# Side-chain swaps in an antibody against riboflavin synthase

The antibody Fv covered a strongly charged surface of riboflavin synthase. Strands and loops there mixed acidic and basic side chains with exposed backbone, and a helical stretch lay alongside them. The structures and binding effects described here all came from a prediction model, and none was measured.

Target sequence: MFTGIIEEKGKIVSISRAKIQKITIRSDLEVQKGDSIAIQGICFTITEMAKSGFTVDVMRQTRGVTTLNQWRVGDYVNLERSLRISDRLGGHIMLGHVDEAGKLVRIKSNEYFFRMKSGNRPYVVPKGSVGINGVSLTIASIANTVFSVSLIPHTLNNTTLGLLRTGVLVNIEYDYLVKVLRKL

Starting antibody: VH: EVQLVESGGGLVQPGGSLRLSCAASGFTVISYYIHWVRQAPGKGLEWVARIELSRGFTRYADSVKGRFTISADTSKNTAYLQMNSLRAEDTAVYYCARGGEPEKGAENVFFYWGQGTLVTVSS VL: DIQMTQSPSSLSASVGDRVTITCRASQDDIELYPNQLAWYQQKPGKAPKLLIYWAYILESGVPSRFSGSGSGTDFTLTISSLQPEDFATYYCQQYRRRPLTFGQGTKVEIK

A model of the two together, with the target as the first chain:
């Protein structure tokens, strides 16, 4: 379980080409084998420790609904360790279960506009929460299949959201509470 | 009001041991990074150790690794620095410091400092 | 380890002067040349006091004559109009990489 408050931008230093893909991240975060960690909003389990970071295994299902296939060595990624009982909830509840890879379609000043799948529109509510590449954000506007968020300088400087360009894909996780309520 | 109060400093011979205490009030030690920072007489600041009590992680400067141990006791809201195999170059004022709020991304910035406790290592 | 070098090591100035202190990080492995830099003030016999974090964010209660700037490897603390209570030693500190490291300090003295 995560909050969407990014602790570090890590760097991809290797991506294996084996049948079970492994990704090694350079990071100063305090972690150990078996810990859960969110990487660009995707929950992974750490399988190996490295000299200056950690390694995770990639599951086949993760590739199908996320931006993972676009990750390259040298890319920066948002990192967040799993929530502890004593931690403060600075954002909203996030599972690290990406719902789709959505597209950044427009930037206007500090407002970023993302296209979602039409089937996911019920999960986007005015002033509700959304996760983008693991960052907890408040929805500013919604029109058809496009929603926007406002990004402040701190978020742009300290997450990979500051690296986004129009046309790129991002990992979107819709608010778990909204998904649950829509099933009732 | 946030306060940090160090104690346990004093004169000790080379090779000796000393335990410093950092009594905290106005916050809980489990919720923040607690650091030790030292300053040799007439010299600059040197980071010594950090504890992240909630996750059980500790880190040390290379100059003290293997000799010093940082710990904390949540029931007493107190952090400790156990110093073993002390050397003359460990002579310093030892400060305990609290990191910033996690949501500010400033856990390794020293927002609150104690007044320090002097450790003198000499024969 | 990231070495932090302050310049100058000391300076003499008069009340009302504009004072500039620089802090340079060793170049080697600072990815995204972070704004993860803090400035502290220390008066004789006292603990350090945080002035600035994230290179430019002024801590609560710090006078507005203090400001921080810079990015990458080069950072600056500026005191726009030096006051009598500003004669102290100033330290920068990086918190991008372990271990946490300080500059050697800059002593600001009365001319």
């Amino acid at each position: 379980m995560f909050t969407g408050i990014i602790e570090e931008k890590g760097k991809i230093v290797s991506i294996s080409r084996a049948k079970i893909q492994k990704i090694t991240i350079r990071s100063d975060l305090e972690v150990q084998k078996g810990d859960s960690i969110a990487i660009q909003g995707i929950c992974f389990t750490i399988t190996e420790m490295a000299k200056s970071g950690f390694t995770v295994d990639v599951m086949r299902q993760t590739r199908g609904v996320t931006t993972l296939n676009q990750w390259r060595v040298g890319d920066y990624v948002n990192l967040e360790r799993s929530l502890r009982i004593s931690d403060r909830l600075g954002g909203h509840i996030m599972l690290g279960h990406v719902d789709e890879a959505g597209k950044l379609v427009r930037i206007k000043s500090n407002e970023y506009f993302f296209r979602m799948k039409s089937g996911n529109r019920p999960y986007v509510v005015p002033k509700g929460s959304v996760g983008i590449n693991g960052v907890s954000l408040t929805i500013a506007s919604i029109a058809n299949t496009v929603f926007s968020v406002s990004l402040i300088p701190h978020t742009l400087n300290n997450t990979t959201l500051g690296l986004l360009r129009t046309g790129v894909l991002v990992n979107i996780e819709y608010d778990y509470l909204v998904k649950v309520l829509r099933k009732l | 009001e946030v306060q940090l109060v160090e104690s346990g400093g004093g004169l000790v011979q080379p090779g000796g041991s000393l335990r410093l205490s950092c009594a905290a009030s106005g916050f809980t030690v489990i919720s923040y990074y607690i650091h030790w920072v030292r300053q040799a007489p007439g010299k600059g600041l040197e980071w010594v150790a950090r504890i992240e009590l909630s996750r059980g992680f500790t880190r040390y400067a290379d100059s003290v690794k293997g000799r010093f141990t940082i710990s904390a006791d949540t029931s007493k809201n107190t952090a400790y620095l156990q110093m073993n195999s002390l050397r003359a170059e460990d002579t310093a004022v030892y400060y305990c410091a609290r990191g910033g709020e996690p949501e500010k991304g400033a856990e390794n910035v020293f927002f609150y400092w104690g007044q320090g406790t002097l450790v003198t290592v000499s024969s | 380890d990231i070495q932090m070098t302050q310049s100058p090591s000391s300076l003499s100035a008069s009340v009302g002067d504009r004072v500039t202190i620089t802090c340079r990080a060793s170049q080697d492995d600072i990815e995204l040349y972070p704004n993860q830099l803090a400035w502290y003030q220390q008066k004789p016999g006292k603990a350090p006091k945080l002035l600035i974090y994230w290179a430019y964010i002024l801590e609560s209660g710090v006078p507005s004559r203090f400001s921080g700037s810079g990015s990458g490897t080069d950072f600056t603390l500026t005191i726009s109009s030096l006051q009598p209570e500003d004669f102290a030693t100033y330290y920068c500190q990086q918190y991008r990489r372990r271990p946490l490291t300080f500059g050697q300090g800059t002593k600001v003295e009365i001319k």

Numbering runs sequentially along each chain and follows no antibody scheme. Antibody residues are marked heavy or light, and unmarked residues belong to the target. Each variant was made from, and compared with, the baseline, meaning the best design up to that point.

## Heavy Y32N, heavy F57V and light R98E

The predicted effect of these swaps was strongly negative. In the baseline, heavy Phe57 in CDR-H2 rested against Glu30 and Val31, light Arg98 in CDR-L3 engaged Asp28 and Glu30, and heavy Tyr32 only grazed Arg88. The variant could not be placed reliably. Lost packing and a new acid facing an acidic loop were both plausible causes.

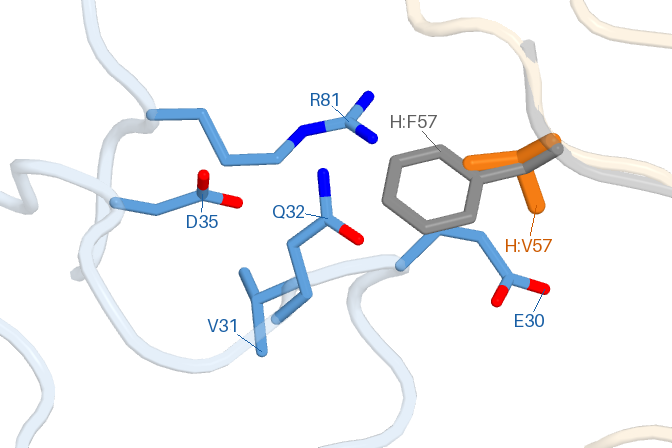
Heavy F57V is overlaid on the earlier pose near Glu30 and Val31, with the old side chain gray, the new one orange and target residues blue. Only one of the repeated predictions is pictured each time, with dashes for its possible hydrogen bonds; only those that persist from model to model count as bonds in the text.

## Heavy R50K, heavy F57S and light R98P

This combination had a strongly negative predicted effect. All three original residues had contacted Glu30, both arginines through salt bridges. No dependable pose emerged, so disruption around that glutamate was a likely explanation, though no single swap could be blamed.

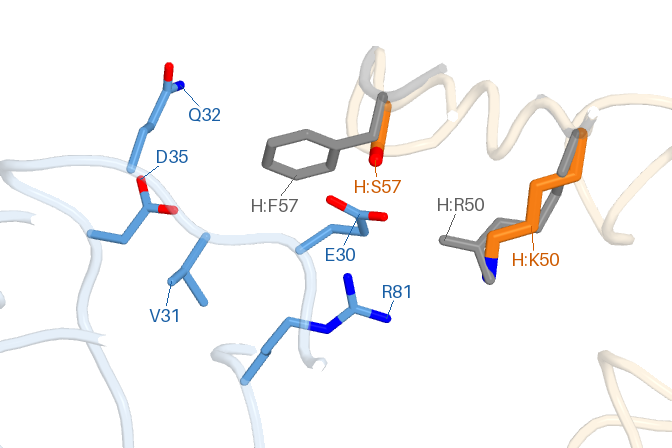
Heavy F57S and R50K are overlaid on the earlier pose beside Glu30, Val31 and Gln32.

## Heavy P102R and heavy E107Y

For this CDR-H3 pair, the predicted effect was positive. Heavy Pro102 had made no lasting contact, whereas arginine formed salt bridges with Glu7 and Glu80 and a hydrogen bond to the Ile5 backbone. Heavy Glu107 had sat near the like-charged Glu7, which tyrosine instead packed against and hydrogen-bonded. Better charge matching probably helped, and both swaps entered the baseline.

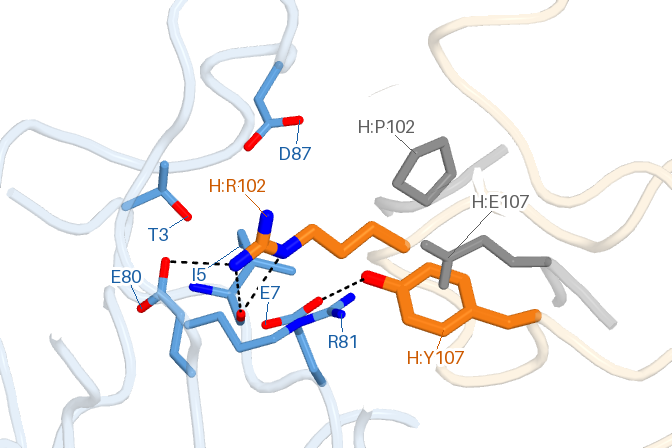
Heavy P102R and E107Y appear with Ile5, Glu7 and Glu80.

## Heavy F57H

On its own, this swap produced a strongly negative predicted effect. The phenyl ring had lain across Glu30, Val31 and Gln32, and the histidine variant had no reliable placement. A smaller, more polar ring apparently could not supply the same packing.

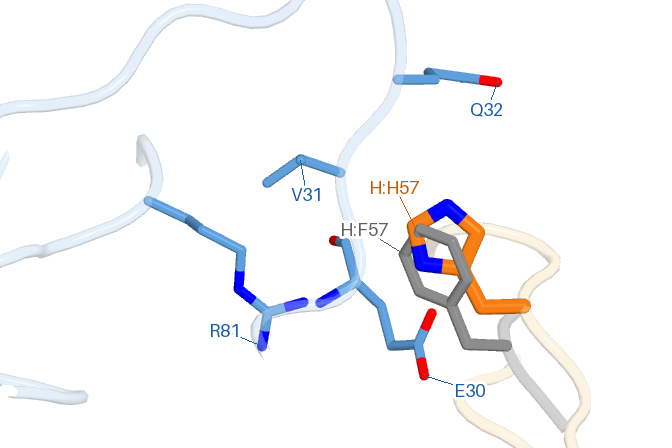
Heavy F57H is shown beside Glu30, Val31 and Gln32.

## Heavy E52F and light P34E

The predicted effect was sharply negative. Heavy Glu52 in CDR-H2 had formed a salt bridge with Arg81, while light Pro34 in CDR-L1 had merely brushed Lys9. A bulky ring at a polar site or the loss of proline's rigidity might have been responsible, but the pose was too uncertain to tell.

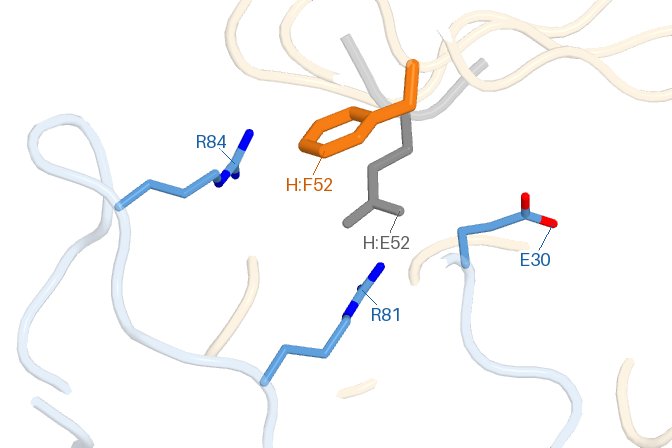
Heavy E52F is drawn with Glu30, Arg81 and Arg84.

## Heavy G105Q, light E59Q and light Y95L

These swaps were about neutral in predicted effect and were not kept. Heavy Gln105 reached the backbones of Ile6 and Asn158, where glycine had made little contact, but light Trp54 lost its packing against Asn158. Neither edited light position engaged the target steadily before or after. New contacts alone did not guarantee a gain.

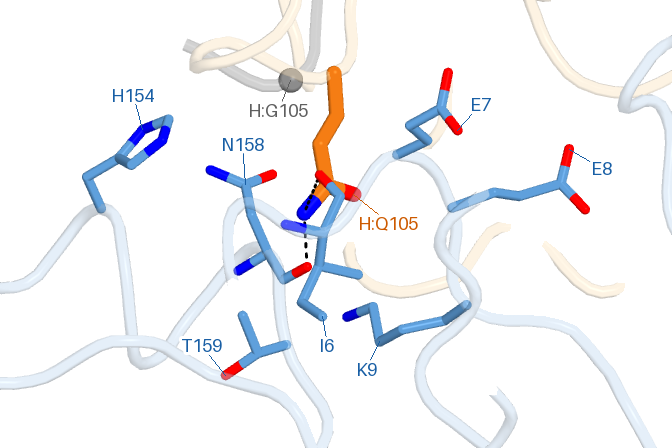
Heavy G105Q appears among Ile6, Glu7 and Asn158.

## Light R97W

A positive predicted effect followed this CDR-L3 swap. Arginine had only skimmed Asp28, while tryptophan packed against Arg26, plausibly because its broad ring suited a cationic neighbour. Heavy Arg50 and heavy Asn108 also gained bonds to Asp28, although salt bridges to Glu7 and Glu30 were lost elsewhere. The swap was carried forward.

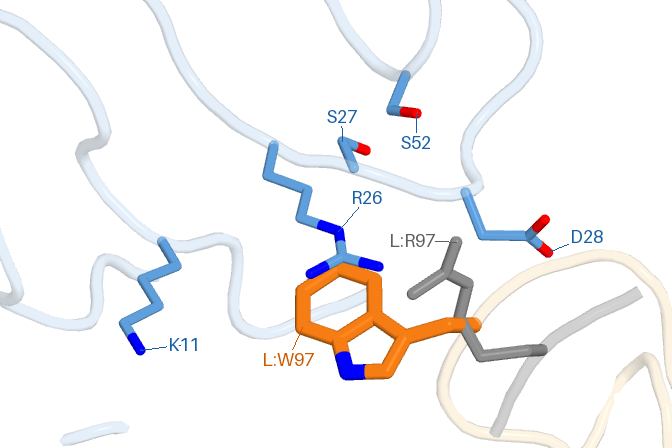
Light R97W is shown with Arg26, Ser27 and Asp28.

## Heavy R55D and light I30L

Together, these had a strongly negative predicted effect. Despite their shared charge, heavy Arg55 in CDR-H2 had packed against Arg81, and it had also hydrogen-bonded to the Ser82 backbone. Light Ile30 had hardly reached Arg26. Aspartate lacks arginine's length and hydrogen-bond donors, a possible cause that went unconfirmed without a trustworthy pose.

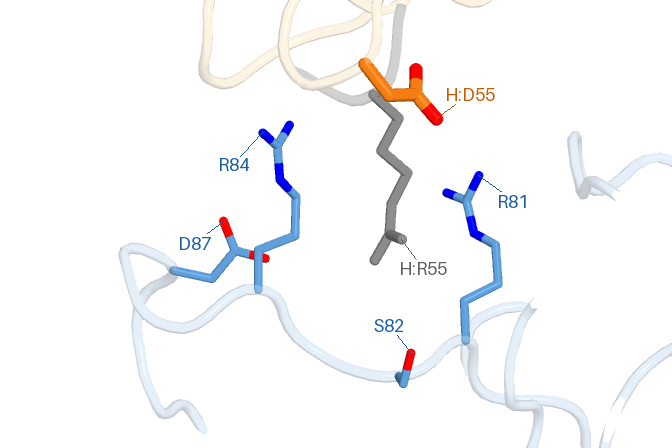
Heavy R55D is overlaid on the earlier pose near Arg81, Ser82, Arg84 and Asp87.

## Light P34I and light R96L

The predicted effect was roughly neutral, so the baseline stood. Light Ile34 leaned on Tyr76, where proline had met Lys9. Light Leu96 gave up arginine's hydrogen bond to the Lys9 backbone and only grazed Asp28. Gains and losses across the interface seemed to cancel.

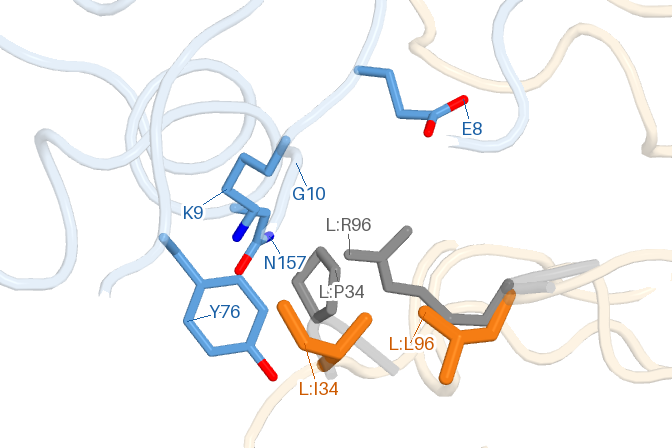
Light R96L and P34I are drawn with Lys9 and Tyr76.

## Heavy Y107N

Here the predicted effect was negative. Tyrosine had packed against and hydrogen-bonded to Glu7, but asparagine held no steady contact, probably because it was too short. Heavy Arg102 also lost its hold on Ile5.

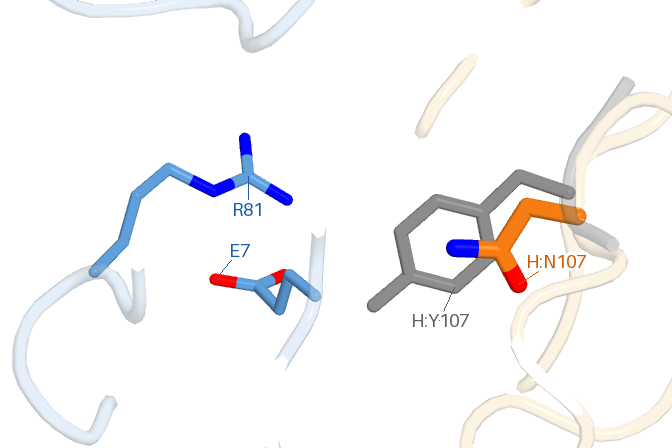
Heavy Y107N appears near Glu7 and Arg81.

## Heavy K104Y, light L32W and light Y33H

This trio had a positive predicted effect. Heavy Lys104 had scarcely touched the helix, whereas tyrosine packed against His154, Asn158, Thr159 and Ile6, and its backbone bonded to that of Ile6.

In CDR-L1, light Trp32 replaced a disengaged leucine, covering Lys9, Lys11, Arg26 and Tyr76 and hydrogen-bonding to Lys9. Light His33 lost tyrosine's packing with Tyr76 and Leu163 but met Glu8 and bonded to the Lys9 backbone. Aromatic rings can lie well along lysine and arginine side chains, which may have contributed, though no swap was isolated. All three joined the baseline.

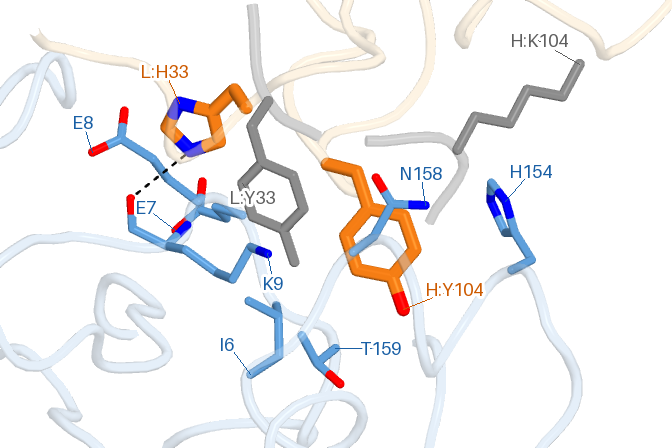
Heavy K104Y and light Y33H are shown with Ile6, Glu8, Lys9, His154 and Asn158, with the old binder overlaid on the new pose.

## Heavy E52D and light R98I

The pair's predicted effect was strongly negative. The shorter heavy Asp52 formed its salt bridge with Arg84 instead of Arg81. Light Arg98 had held Asp28 through packing, hydrogen bonds and a salt bridge, and isoleucine kept none of them. Either change could have contributed.

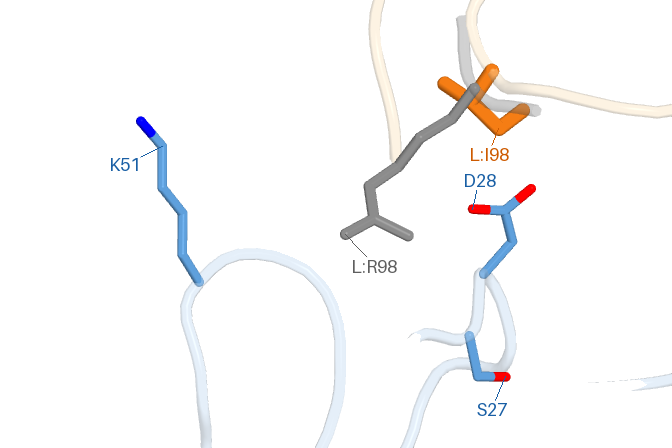
Light R98I is drawn beside Ser27, Asp28 and Lys51.

## Heavy Y107Q

This swap was essentially neutral in predicted effect and was not adopted. In this baseline, heavy Tyr107 only brushed Glu7, Leu29 and Arg81, and glutamine's contacts were similarly faint. The contrast with asparagine could reflect glutamine's extra length or a diminished role for the position.

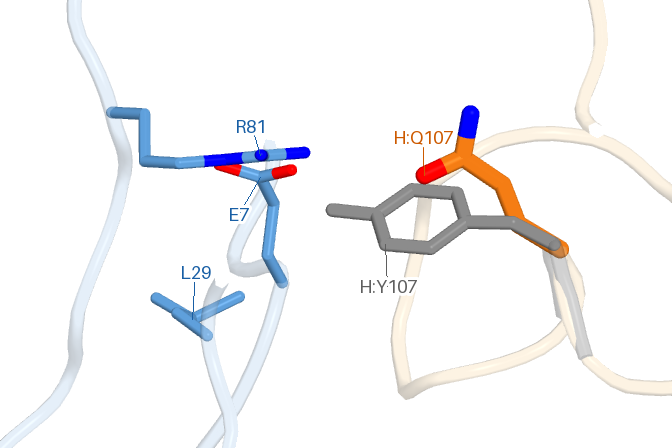
Heavy Y107Q appears with Glu7, Leu29 and Arg81.

## Heavy E52Q and heavy Y104W

Combining these gave a negative predicted effect. Heavy Gln52 traded the Arg81 salt bridge for a hydrogen bond. Heavy Trp104 retained the contacts with Ile6, His154 and Asn158 and added a backbone bond to Glu7, but no longer packed against Thr159. This variant alone could not separate the two changes.

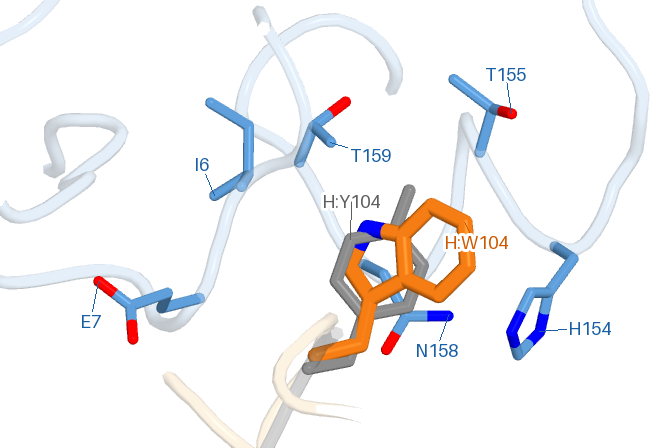
Heavy Y104W is shown among Ile6, His154, Asn158 and Thr159.

## Light W32F

The predicted effect was close to neutral. Phenylalanine covered Lys9, Lys11, Arg26 and Tyr76 as tryptophan had, without the hydrogen bonds to Lys9. That suggested aromatic packing mattered more here than those bonds. Tryptophan stayed in the baseline.

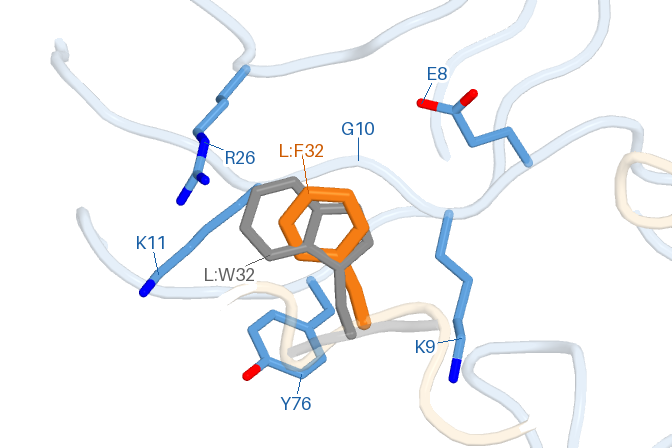
Light W32F is drawn with Lys9, Lys11, Arg26 and Tyr76.

## Heavy E52Q

Made alone, this swap had an approximately neutral predicted effect and was not retained. A hydrogen bond to Arg81 again replaced the salt bridge, so the charge appeared dispensable. By inference, the earlier paired loss arose from heavy Y104W or from the combination.

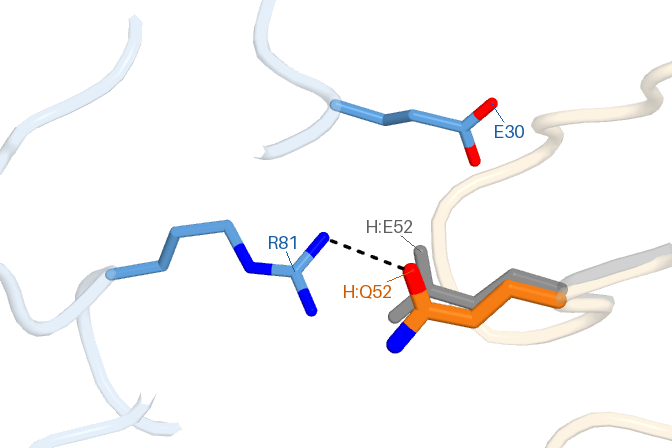
Heavy E52Q appears beside Glu30 and Arg81.

## Heavy E101N, light D29T and light R98A

The predicted effect of this set was negative. Each swap removed a salt bridge: heavy Glu101 with Arg88, light Asp29 with Arg26, and light Arg98 with Asp28. Of the new residues, only light Ala98 kept a steady contact, through its backbone to Asp28. Lost charge pairing was the likely cause, although each swap's share remained unknown.

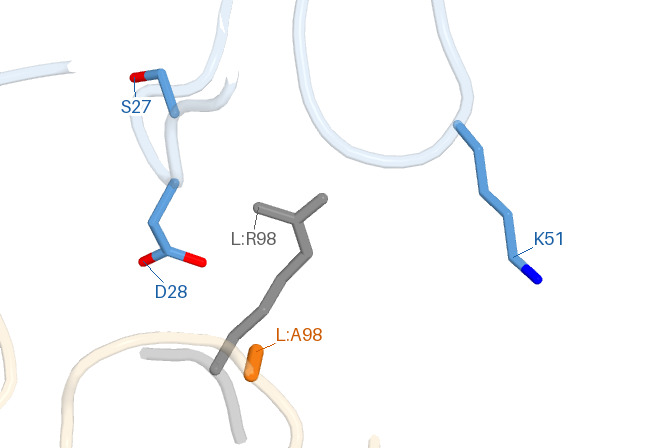
Light R98A is shown near Ser27, Asp28 and Lys51.

## The resulting design

The best design carried heavy P102R, K104Y and E107Y with light L32W, Y33H and R97W. Relative to the start, their combined predicted effect was strongly positive, and the interface was modelled with confidence.

Final antibody: VH: EVQLVESGGGLVQPGGSLRLSCAASGFTVISYYIHWVRQAPGKGLEWVARIELSRGFTRYADSVKGRFTISADTSKNTAYLQMNSLRAEDTAVYYCARGGEREYGAYNVFFYWGQGTLVTVSS VL: DIQMTQSPSSLSASVGDRVTITCRASQDDIEWHPNQLAWYQQKPGKAPKLLIYWAYILESGVPSRFSGSGSGTDFTLTISSLQPEDFATYYCQQYRWRPLTFGQGTKVEIK

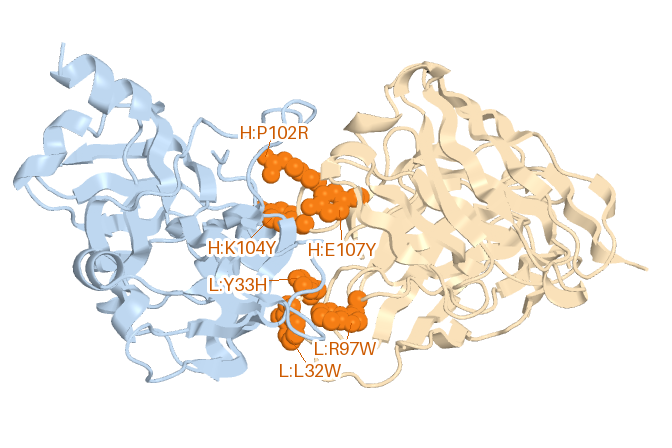
The whole final complex shows the target in pale blue, the antibody in pale orange and the changed side chains as orange spheres.

## What this target asked of a binder

At the target's acidic loop, the predictions favored a phenyl ring at heavy 57 across Glu30 to Gln32, with arginines at heavy 50, heavy 59 and light 98 pairing with Glu30 and Asp28. Toward Arg81, heavy 52 accepted glutamate or glutamine, while heavy Arg55 offered reach and a backbone hydrogen bond. The preferred design also matched heavy Arg102 with Glu80, heavy Glu101 with Arg88 and light Asp29 with Arg26.

Aromatic side chains were favored against the basic strand residues, with tryptophan at light 97 and tryptophan or phenylalanine at light 32. Tyrosine was preferred at heavy 104, between Ile6 and the helix.

The clearest thing to avoid was replacing heavy Phe57. Asparagine at heavy 107 was also disfavored, although glutamine was later tolerated. With less certainty, because the swaps came in groups, the predictions argued against removing light Arg98, reversing the charge of heavy Arg55, enlarging heavy Tyr104, making heavy 52 shorter or bulkier, or placing an acid beside Glu7.